The target was large ribosomal subunit protein eL14 from Methanococcus maripaludis: MAAIEVGRVCIKTLGREAGNTCVIVEVLDKNFVVIDGSVKRRRCNLKHVEPTDKKVDLEKAASTEEVKLALDAAGLL

The starting antibody Fv, with VH and VL each numbered sequentially: VH: QVQLVQSGAEVKKPGASVKVSCKASGYTFDSYQWNWMRQAPGQGLEWMGWIYVSVGKDTYADKFQGRVTFTLDTSISTAYMELSRLRSDDTAVYYCARFGFFRRPDLNYWGQGTLVTVSS VL: DVVMTQSPLSLPVTLGQPASISCRSSQSLVFVSGFYVLHWYLQKPGQSPQLLIYLASKRASGVPDRFSGSGSGTDFTLKISRVEAEDVGVYYCMQFMHKYATFGQGTKLEIK

The two are predicted to dock like this:
Amino acid sequence: MAAIEVGRVCIKTLGREAGNTCVIVEVLDKNFVVIDGSVKRRRCNLKHVEPTDKKVDLEKAASTEEVKLALDAAGLL
Amino acid sequence: QVQLVQSGAEVKKPGASVKVSCKASGYTFDSYQWNWMRQAPGQGLEWMGWIYVSVGKDTYADKFQGRVTFTLDTSISTAYMELSRLRSDDTAVYYCARFGFFRRPDLNYWGQGTLVTVSS
Amino acid sequence: DVVMTQSPLSLPVTLGQPASISCRSSQSLVFVSGFYVLHWYLQKPGQSPQLLIYLASKRASGVPDRFSGSGSGTDFTLKISRVEAEDVGVYYCMQFMHKYATFGQGTKLEIK
């Protein structure tokens, strides 16, 4: 079960960055999150990401640097 | 506040295995990267590897490949390191540690260490 | 494998004097612009290691400002501006890039 939460690893499914690994850094509402990682940080509709079963240790409002460090330490970057 | 409490000292014979436990208090522990280190008497720190259950990965330093296994029991908030086919040069203090990513290593927590003595 | 080499391995220092410890990596530790995944730990006698400096130059919470870290690429330095008795112990640098960590050999700081 893949909860929508900070630290959830996702794959972007739409747009120029489709196929790229990202992570939820903030949950905005039932339809929108903020993502970062191997995508540019942005507000994103949940329909445009595929949550995975993977989760990294990340505080909400983490900077892009913190996101990339967390992914690298976990062998996901 | 997170605290890591390790199991007590062990004496083993060559060829045996040892399983060191590391109990964490406070928080869910499958969501963190758990590192294991050791330190032979009078020697420096040596990294053995990590387990990261929520990512579905583990990693072992090359020296320990095939001899060490990391596991996590979330029901009792306890991480384990098992080292097999022990040799006298495996005598060391073994440490578990949680390395945090947000707030960087500011939130590094280390266990108190577990002495494992391997002797005939 | 990334090899971390510290010098000196033994560092006798007079109270109140500065101390400097060098750490060299066999590979560049640059991660993102201006950030180096290089950390410094102090292990006081009879204790577990504790973090002093992370990302080459950032002091961990509660670490006195007499401790500073610097360096880039492959060469890193920990400095203590005025050594106090409580600074005795073994200092380790550690790199943690690309899922693997390695420690330097350690530098034993003693008051002479």

Structures and outcomes alike were computed, with each verdict resting on a predicted interface's score rather than an experiment.

## Mutant 1

Asparagine in place of VH Ser31, proline in place of VH Phe102 and leucine in place of VL Phe31 were far inferior by the score to the start, which remained the reference. VL Phe31 had lain against target Lys68, Leu69, Asp72 and Leu77, while the other two made little contact. The mutant could not be placed reliably, leaving the cause unknown.

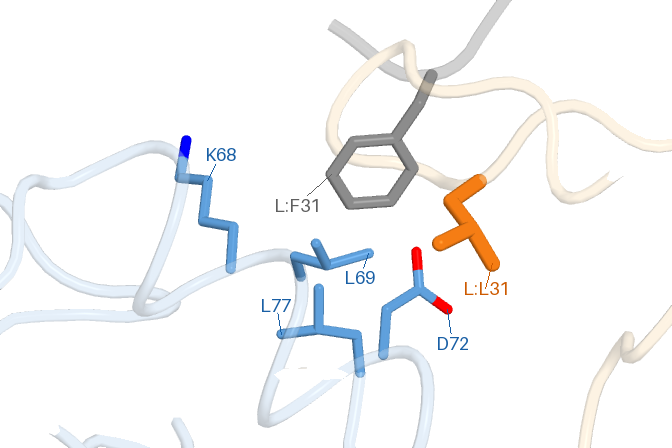
Leucine (orange) in place of VL Phe31 (gray), with target Lys68, Leu69, Asp72 and Leu77 (blue). Here and below, any dashes link polar atoms that lie close in one sampled model; a bond that most other predictions lack is treated as absent in the text.

## Mutant 2

With alanine in place of VH Ser54 and arginine in place of VH Phe102, the score was far inferior. VH Ser54, in CDR-H2, had hydrogen-bonded to the backbone of target Lys55. Losing its hydroxyl may have mattered, but no dependable pose emerged to show this.

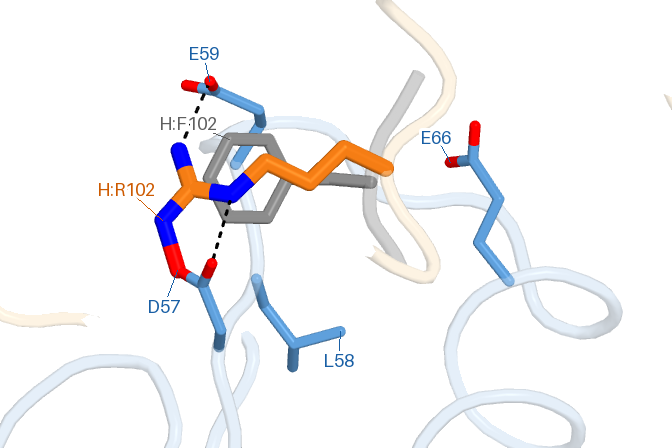
Arginine in place of VH Phe102, with target Asp57, Leu58, Glu59 and Glu66.

## Mutant 3

Leucine in place of VH Arg104 and isoleucine in place of VL Phe35 proved far inferior. The arginine had lacked a stable partner, and the phenylalanine had rested on target Glu65. The new arrangement was too uncertain to explain the drop.

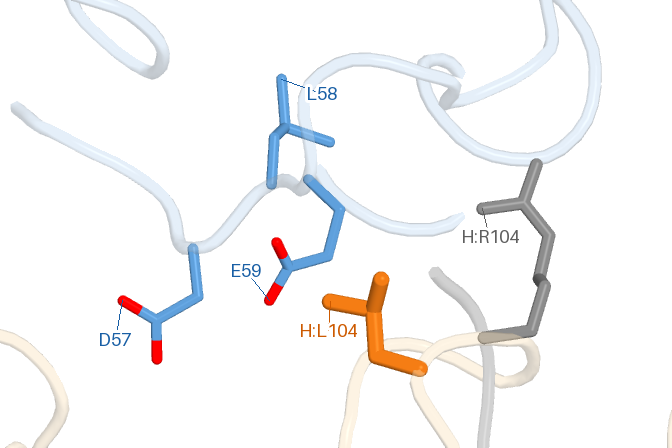
Leucine in place of VH Arg104, old binder superimposed, with target Asp57, Leu58 and Glu59.

## Mutant 4

Isoleucine in place of VL Val32 and arginine in place of VL His98 were superior by the score, giving a new reference. In CDR-L1, isoleucine leaned on target Lys68, which valine had only grazed. In CDR-L3, arginine lost histidine's side-chain hydrogen bond to target Asp72 but kept the backbone one. Closer packing or positive charge near that acid may have helped.

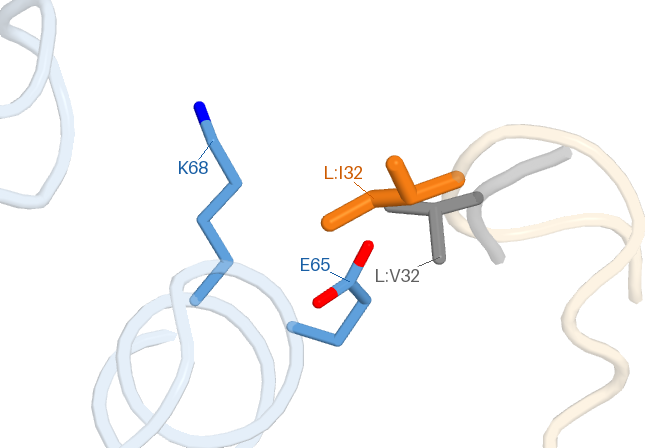
Isoleucine in place of VL Val32, with target Glu65 and Lys68.

## Mutant 5

Leucine in place of VL Phe31, with phenylalanine in place of VL Met97, was slightly superior, and both were kept. Leucine gave up target Leu77 but still covered Lys68, Leu69 and Asp72 on the target helix. The new ring met target Asp72 more fully than methionine had, a possible source of the gain.

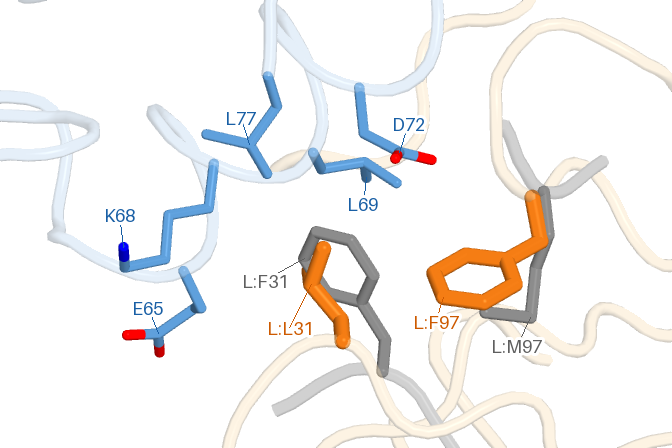
Leucine and phenylalanine in place of VL Phe31 and Met97, with target Lys68, Leu69 and Asp72.

## Mutant 6

Leucine in place of VH Phe101, proline in place of VH Phe102 and glycine in place of VL Lys99 left the score about level, so the reference stood. The CDR-H3 pair moved from target Leu69 and Ala70 toward Asp57 and Leu58, while glycine preserved a backbone bond to target Asp72. New hydrogen bonds elsewhere perhaps offset the lost salt bridge between VH Arg98 and target Asp57.

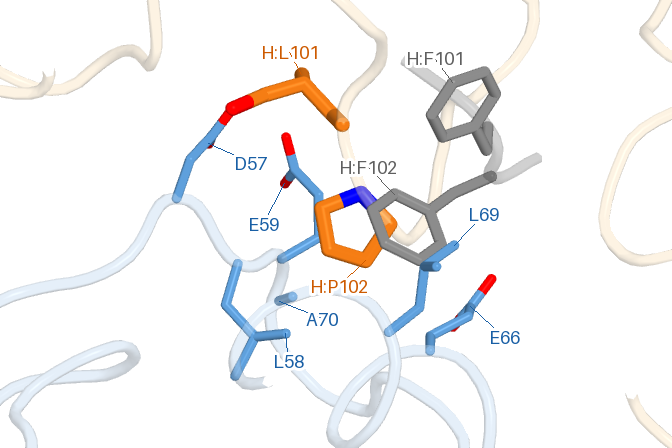
Leucine and proline in place of VH Phe101 and Phe102, with target Asp57, Leu58, Glu66 and Leu69.

## Mutant 7

Isoleucine in place of both VH Phe101 and VL Phe35 made a slightly superior mutant, the next reference. VH Ile101 left target Leu69 for the Asp57 to Glu59 stretch, and VL Ile35 stayed on target Glu65. VH Arg103 gained a salt bridge to target Glu59, so the benefit may have been indirect.

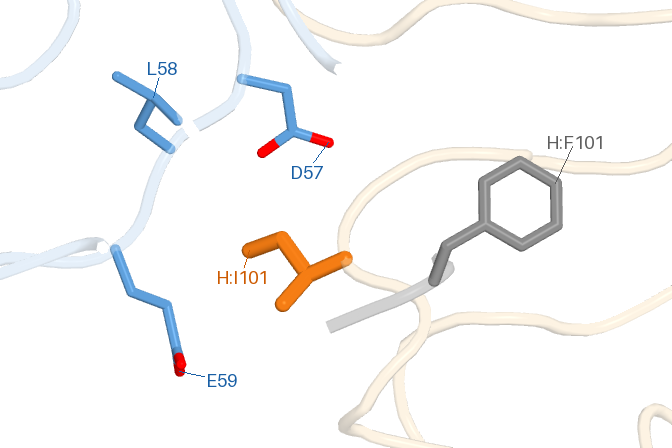
Isoleucine in place of VH Phe101, old binder superimposed, with target Asp57, Leu58 and Glu59.

## Mutant 8

Histidine in place of VH Arg104, glutamate in place of VL Leu31 and tryptophan in place of VL Lys99 were far inferior by the score. Histidine lost the salt bridge to target Glu59, and glutamate brought negative charge beside target Asp72, both plausibly costly. Tryptophan lay along the target helix without lysine's backbone bond, and the pose shifted.

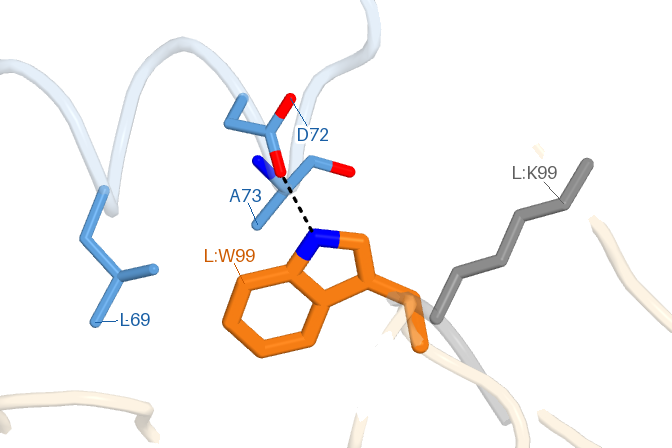
Tryptophan in place of VL Lys99, old binder superimposed, with target Leu69, Asp72 and Ala73.

## Mutant 9

Arginine in place of VH Phe102, with glycine in place of both VH Arg103 and VL Lys99, was superior and became the reference. VH Arg102 traded contact with target Leu69 for a salt bridge to Glu59. VH Gly103 surrendered bridges to target Glu59 and Glu66, but both CDR-H3 residues now bonded to target Asp57 through their backbones. Glycine's flexibility may have allowed that fit. VL Gly99 retained the backbone bond to target Asp72.

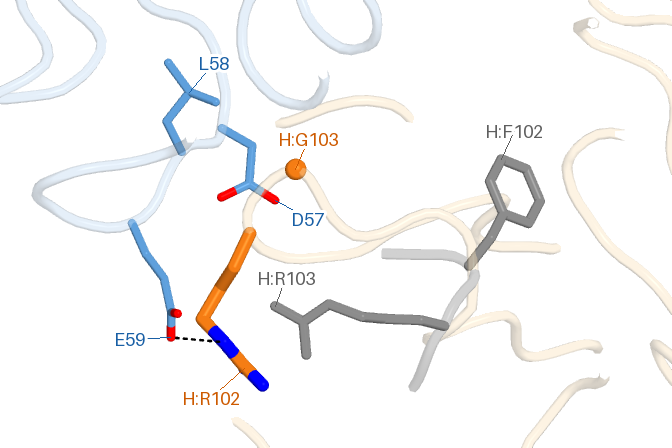
Arginine and glycine in place of VH Phe102 and Arg103, old binder superimposed, with target Asp57, Leu58 and Glu59.

## Mutant 10

Tryptophan in place of VH Val55 and tyrosine in place of VL Lys58 gave a far inferior score. Valine had touched target Lys54 and Leu76. Tryptophan also reached Asp53 and Lys55, but VH Tyr32 came off the target strand, suggesting that bulk disturbed the fit. VL position 58, in CDR-L2, had no lasting contact either way.

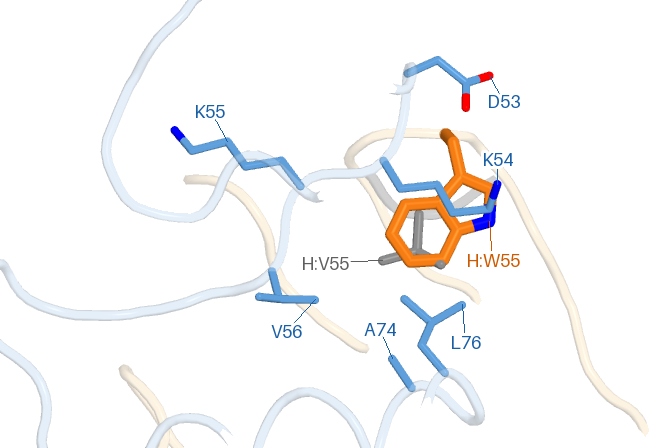
Tryptophan in place of VH Val55, with target Asp53, Lys54, Lys55 and Leu76.

## Mutant 11

With glutamate in place of VH Ser54 and glutamine in place of VL Ile32, the mutant was inferior. Glutamate kept the main-chain pairing with target Lys55 but lost the hydroxyl's bond. Glutamine exchanged packing against target Glu65 and Lys68 for a hydrogen bond to the lysine. Either loss could have been responsible.

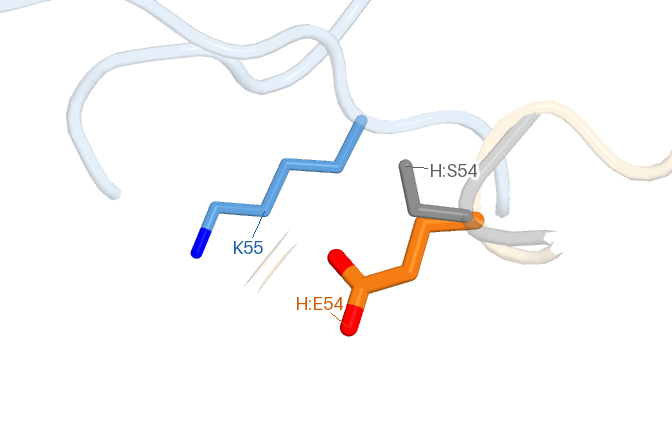
Glutamate in place of VH Ser54, with target Lys55.

## Mutant 12

Histidine in place of VH Tyr32 and alanine in place of VH Lys57 were inferior by the score. The CDR-H1 tyrosine had covered target Lys55 through Asp57, whereas histidine only hydrogen-bonded to Asp57. Alanine could not supply lysine's bonds to the backbone of target Ala74 and Gly75, so both changes may have hurt.

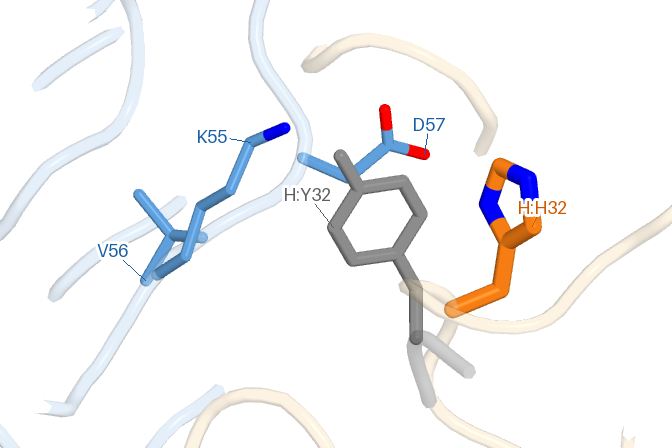
Histidine in place of VH Tyr32, with target Lys55, Val56 and Asp57.

## Mutant 13

Histidine in place of both VH Tyr32 and VL Arg98 came out inferior. VH His32 again replaced broad packing with a hydrogen bond to target Asp57. At VL position 98, the salt bridge to target Asp72 became a hydrogen bond, and the mostly neutral histidine probably complemented that acid less well.

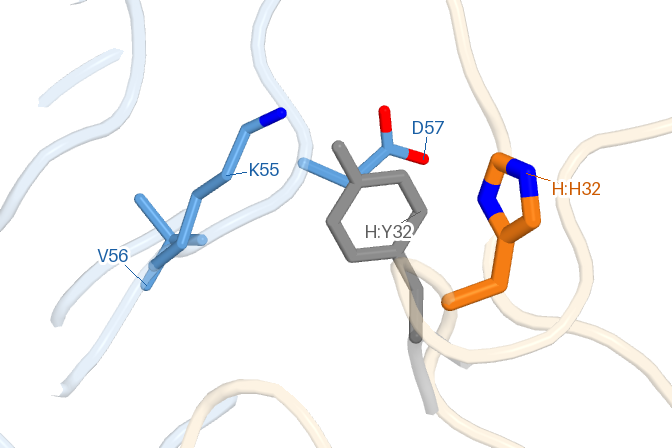
Histidine in place of VH Tyr32, alongside target Lys55 through Asp57.

## Mutant 14

Aspartate in place of both VH Val55 and VL Ile32 was far inferior. VH Asp55 lost target Leu76 and sat near target Asp53, where repulsion was likely. VL Asp32 formed a salt bridge to target Lys68 but lost isoleucine's packing, and the new ion pair apparently could not compensate.

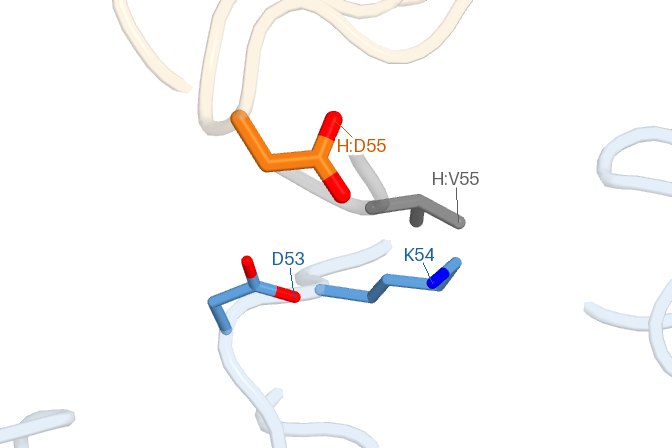
Aspartate in place of VH Val55, old binder superimposed, with target Asp53 and Lys54.

## Mutant 15

Glutamate in place of VH Gln33, methionine in place of VH Val55 and glutamine in place of VL Gly99 produced a far inferior score. Glutamate lost the bond to the backbone of target Ala73, and the new glutamine lost that to Asp72. Methionine left target Lys54 and Leu76 for Ala74. Poorer anchoring at the helix end was a plausible cause.

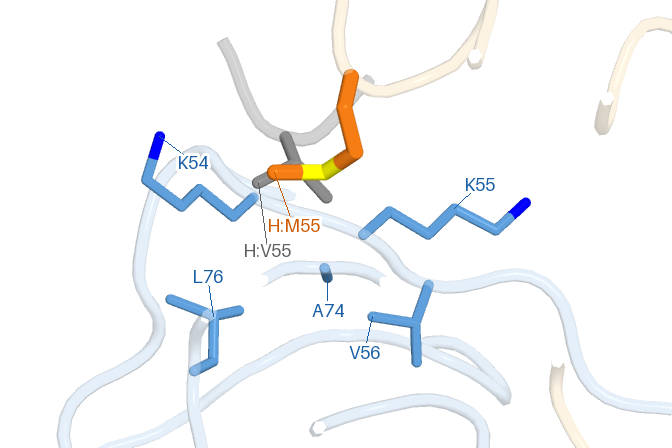
Methionine in place of VH Val55, with target Lys54, Ala74 and Leu76.

## Mutant 16

Histidine in place of VH Tyr32, paired with leucine in place of VH Ile101, was inferior by the score. Histidine scarcely reached target Asp57, and VH Arg98 lost its salt bridge there. VH position 101 only brushed the target before and after, making the missing tyrosine the likelier cause.

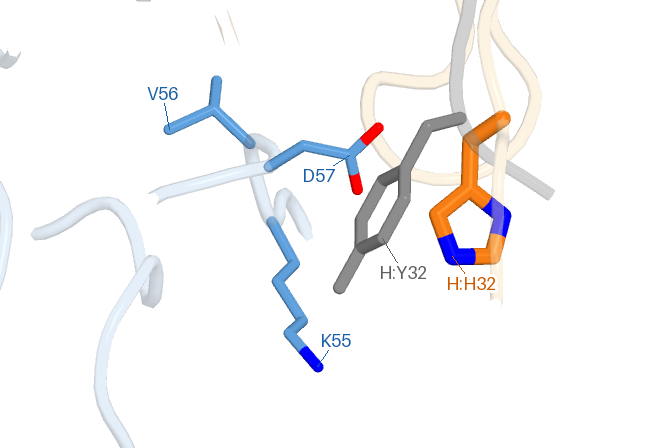
Histidine in place of VH Tyr32, shown with target Lys55, Val56 and Asp57.

## Mutant 17

With histidine in place of VH Arg102 and tyrosine in place of VL Lys58, the score was far inferior. Histidine settled on target Glu66 and Leu69, abandoning arginine's bonds to Asp57 and Glu59. That loss probably mattered, although an indirect effect of the tyrosine, which had no stable contact, remained possible.

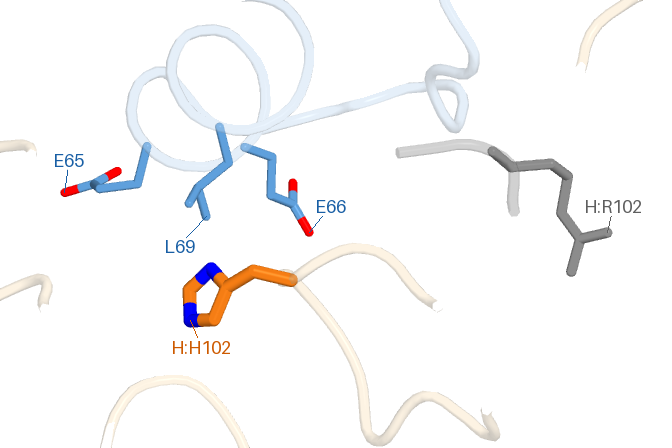
Histidine in place of VH Arg102, old binder superimposed, with target Glu65, Glu66 and Leu69.

## Mutant 18

Valine in place of VH Trp50 and histidine in place of VL Gly99 were far inferior. The CDR-H2 tryptophan had covered target Ala74, and glycine had paired with the backbone of target Asp72. Valine may have been too short or histidine too bulky, but there was no trustworthy pose to inspect.

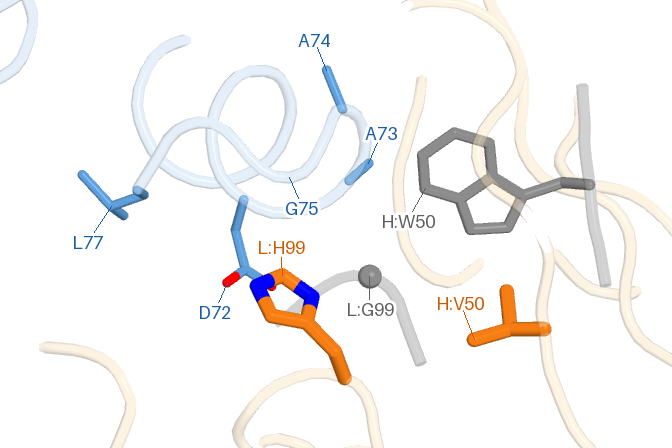
Valine in place of VH Trp50 and histidine in place of VL Gly99, with target Asp72 through Gly75.

## What the predictions favored

Mutant 9 was the best overall, far superior to the start by the score, and had a confidently predicted interface. It combined the changes of mutants 4, 5, 7 and 9: VH: QVQLVQSGAEVKKPGASVKVSCKASGYTFDSYQWNWMRQAPGQGLEWMGWIYVSVGKDTYADKFQGRVTFTLDTSISTAYMELSRLRSDDTAVYYCARFGIRGRPDLNYWGQGTLVTVSS VL: DVVMTQSPLSLPVTLGQPASISCRSSQSLVLISGIYVLHWYLQKPGQSPQLLIYLASKRASGVPDRFSGSGSGTDFTLKISRVEAEDVGVYYCMQFFRGYATFGQGTKLEIK

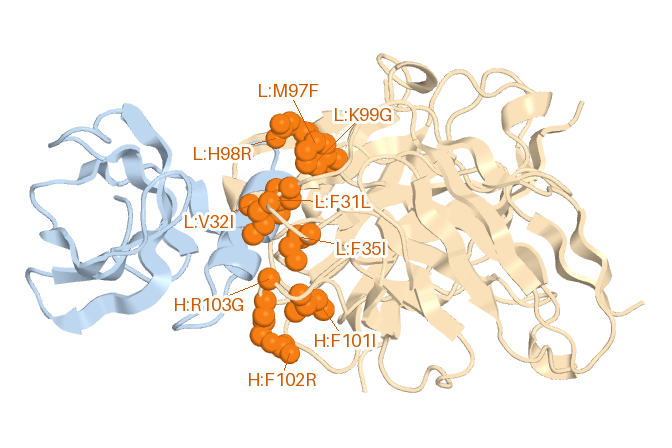
The final complex, with the target pale blue, the binder pale orange and side chains differing from the start as orange spheres.

Because changes always came in groups, preferences at single positions remained inferences. Indeed, VL Leu31, VL Ile35 and VH Arg102 each appeared in a far inferior mutant before being kept in another combination.

Along target Lys54 to Glu59, the predictions favored a broad aromatic ring at VH Tyr32, a small hydroxyl at VH Ser54 and a compact hydrophobic side chain at VH Val55, beside the unvaried VH Tyr52. VH Arg98 and Arg102 supplied positive charge for target Asp57 and Glu59, while VH Gly103 offered backbone pairing.

On the target helix, they favored aliphatic side chains at VL positions 31, 32 and 35, with aromatic VL Phe97, positive VL Arg98 and the backbone of VL Gly99 around target Asp72. VH Trp50 covered target Ala74, and VH Gln33 and Lys57 hydrogen-bonded to the nearby target backbone.

The predictions disfavored mutants that put acids beside target Asp53 or Asp72, enlarged VH Val55 or VL Gly99, removed the hydroxyl of VH Ser54, or placed histidine at VH position 32.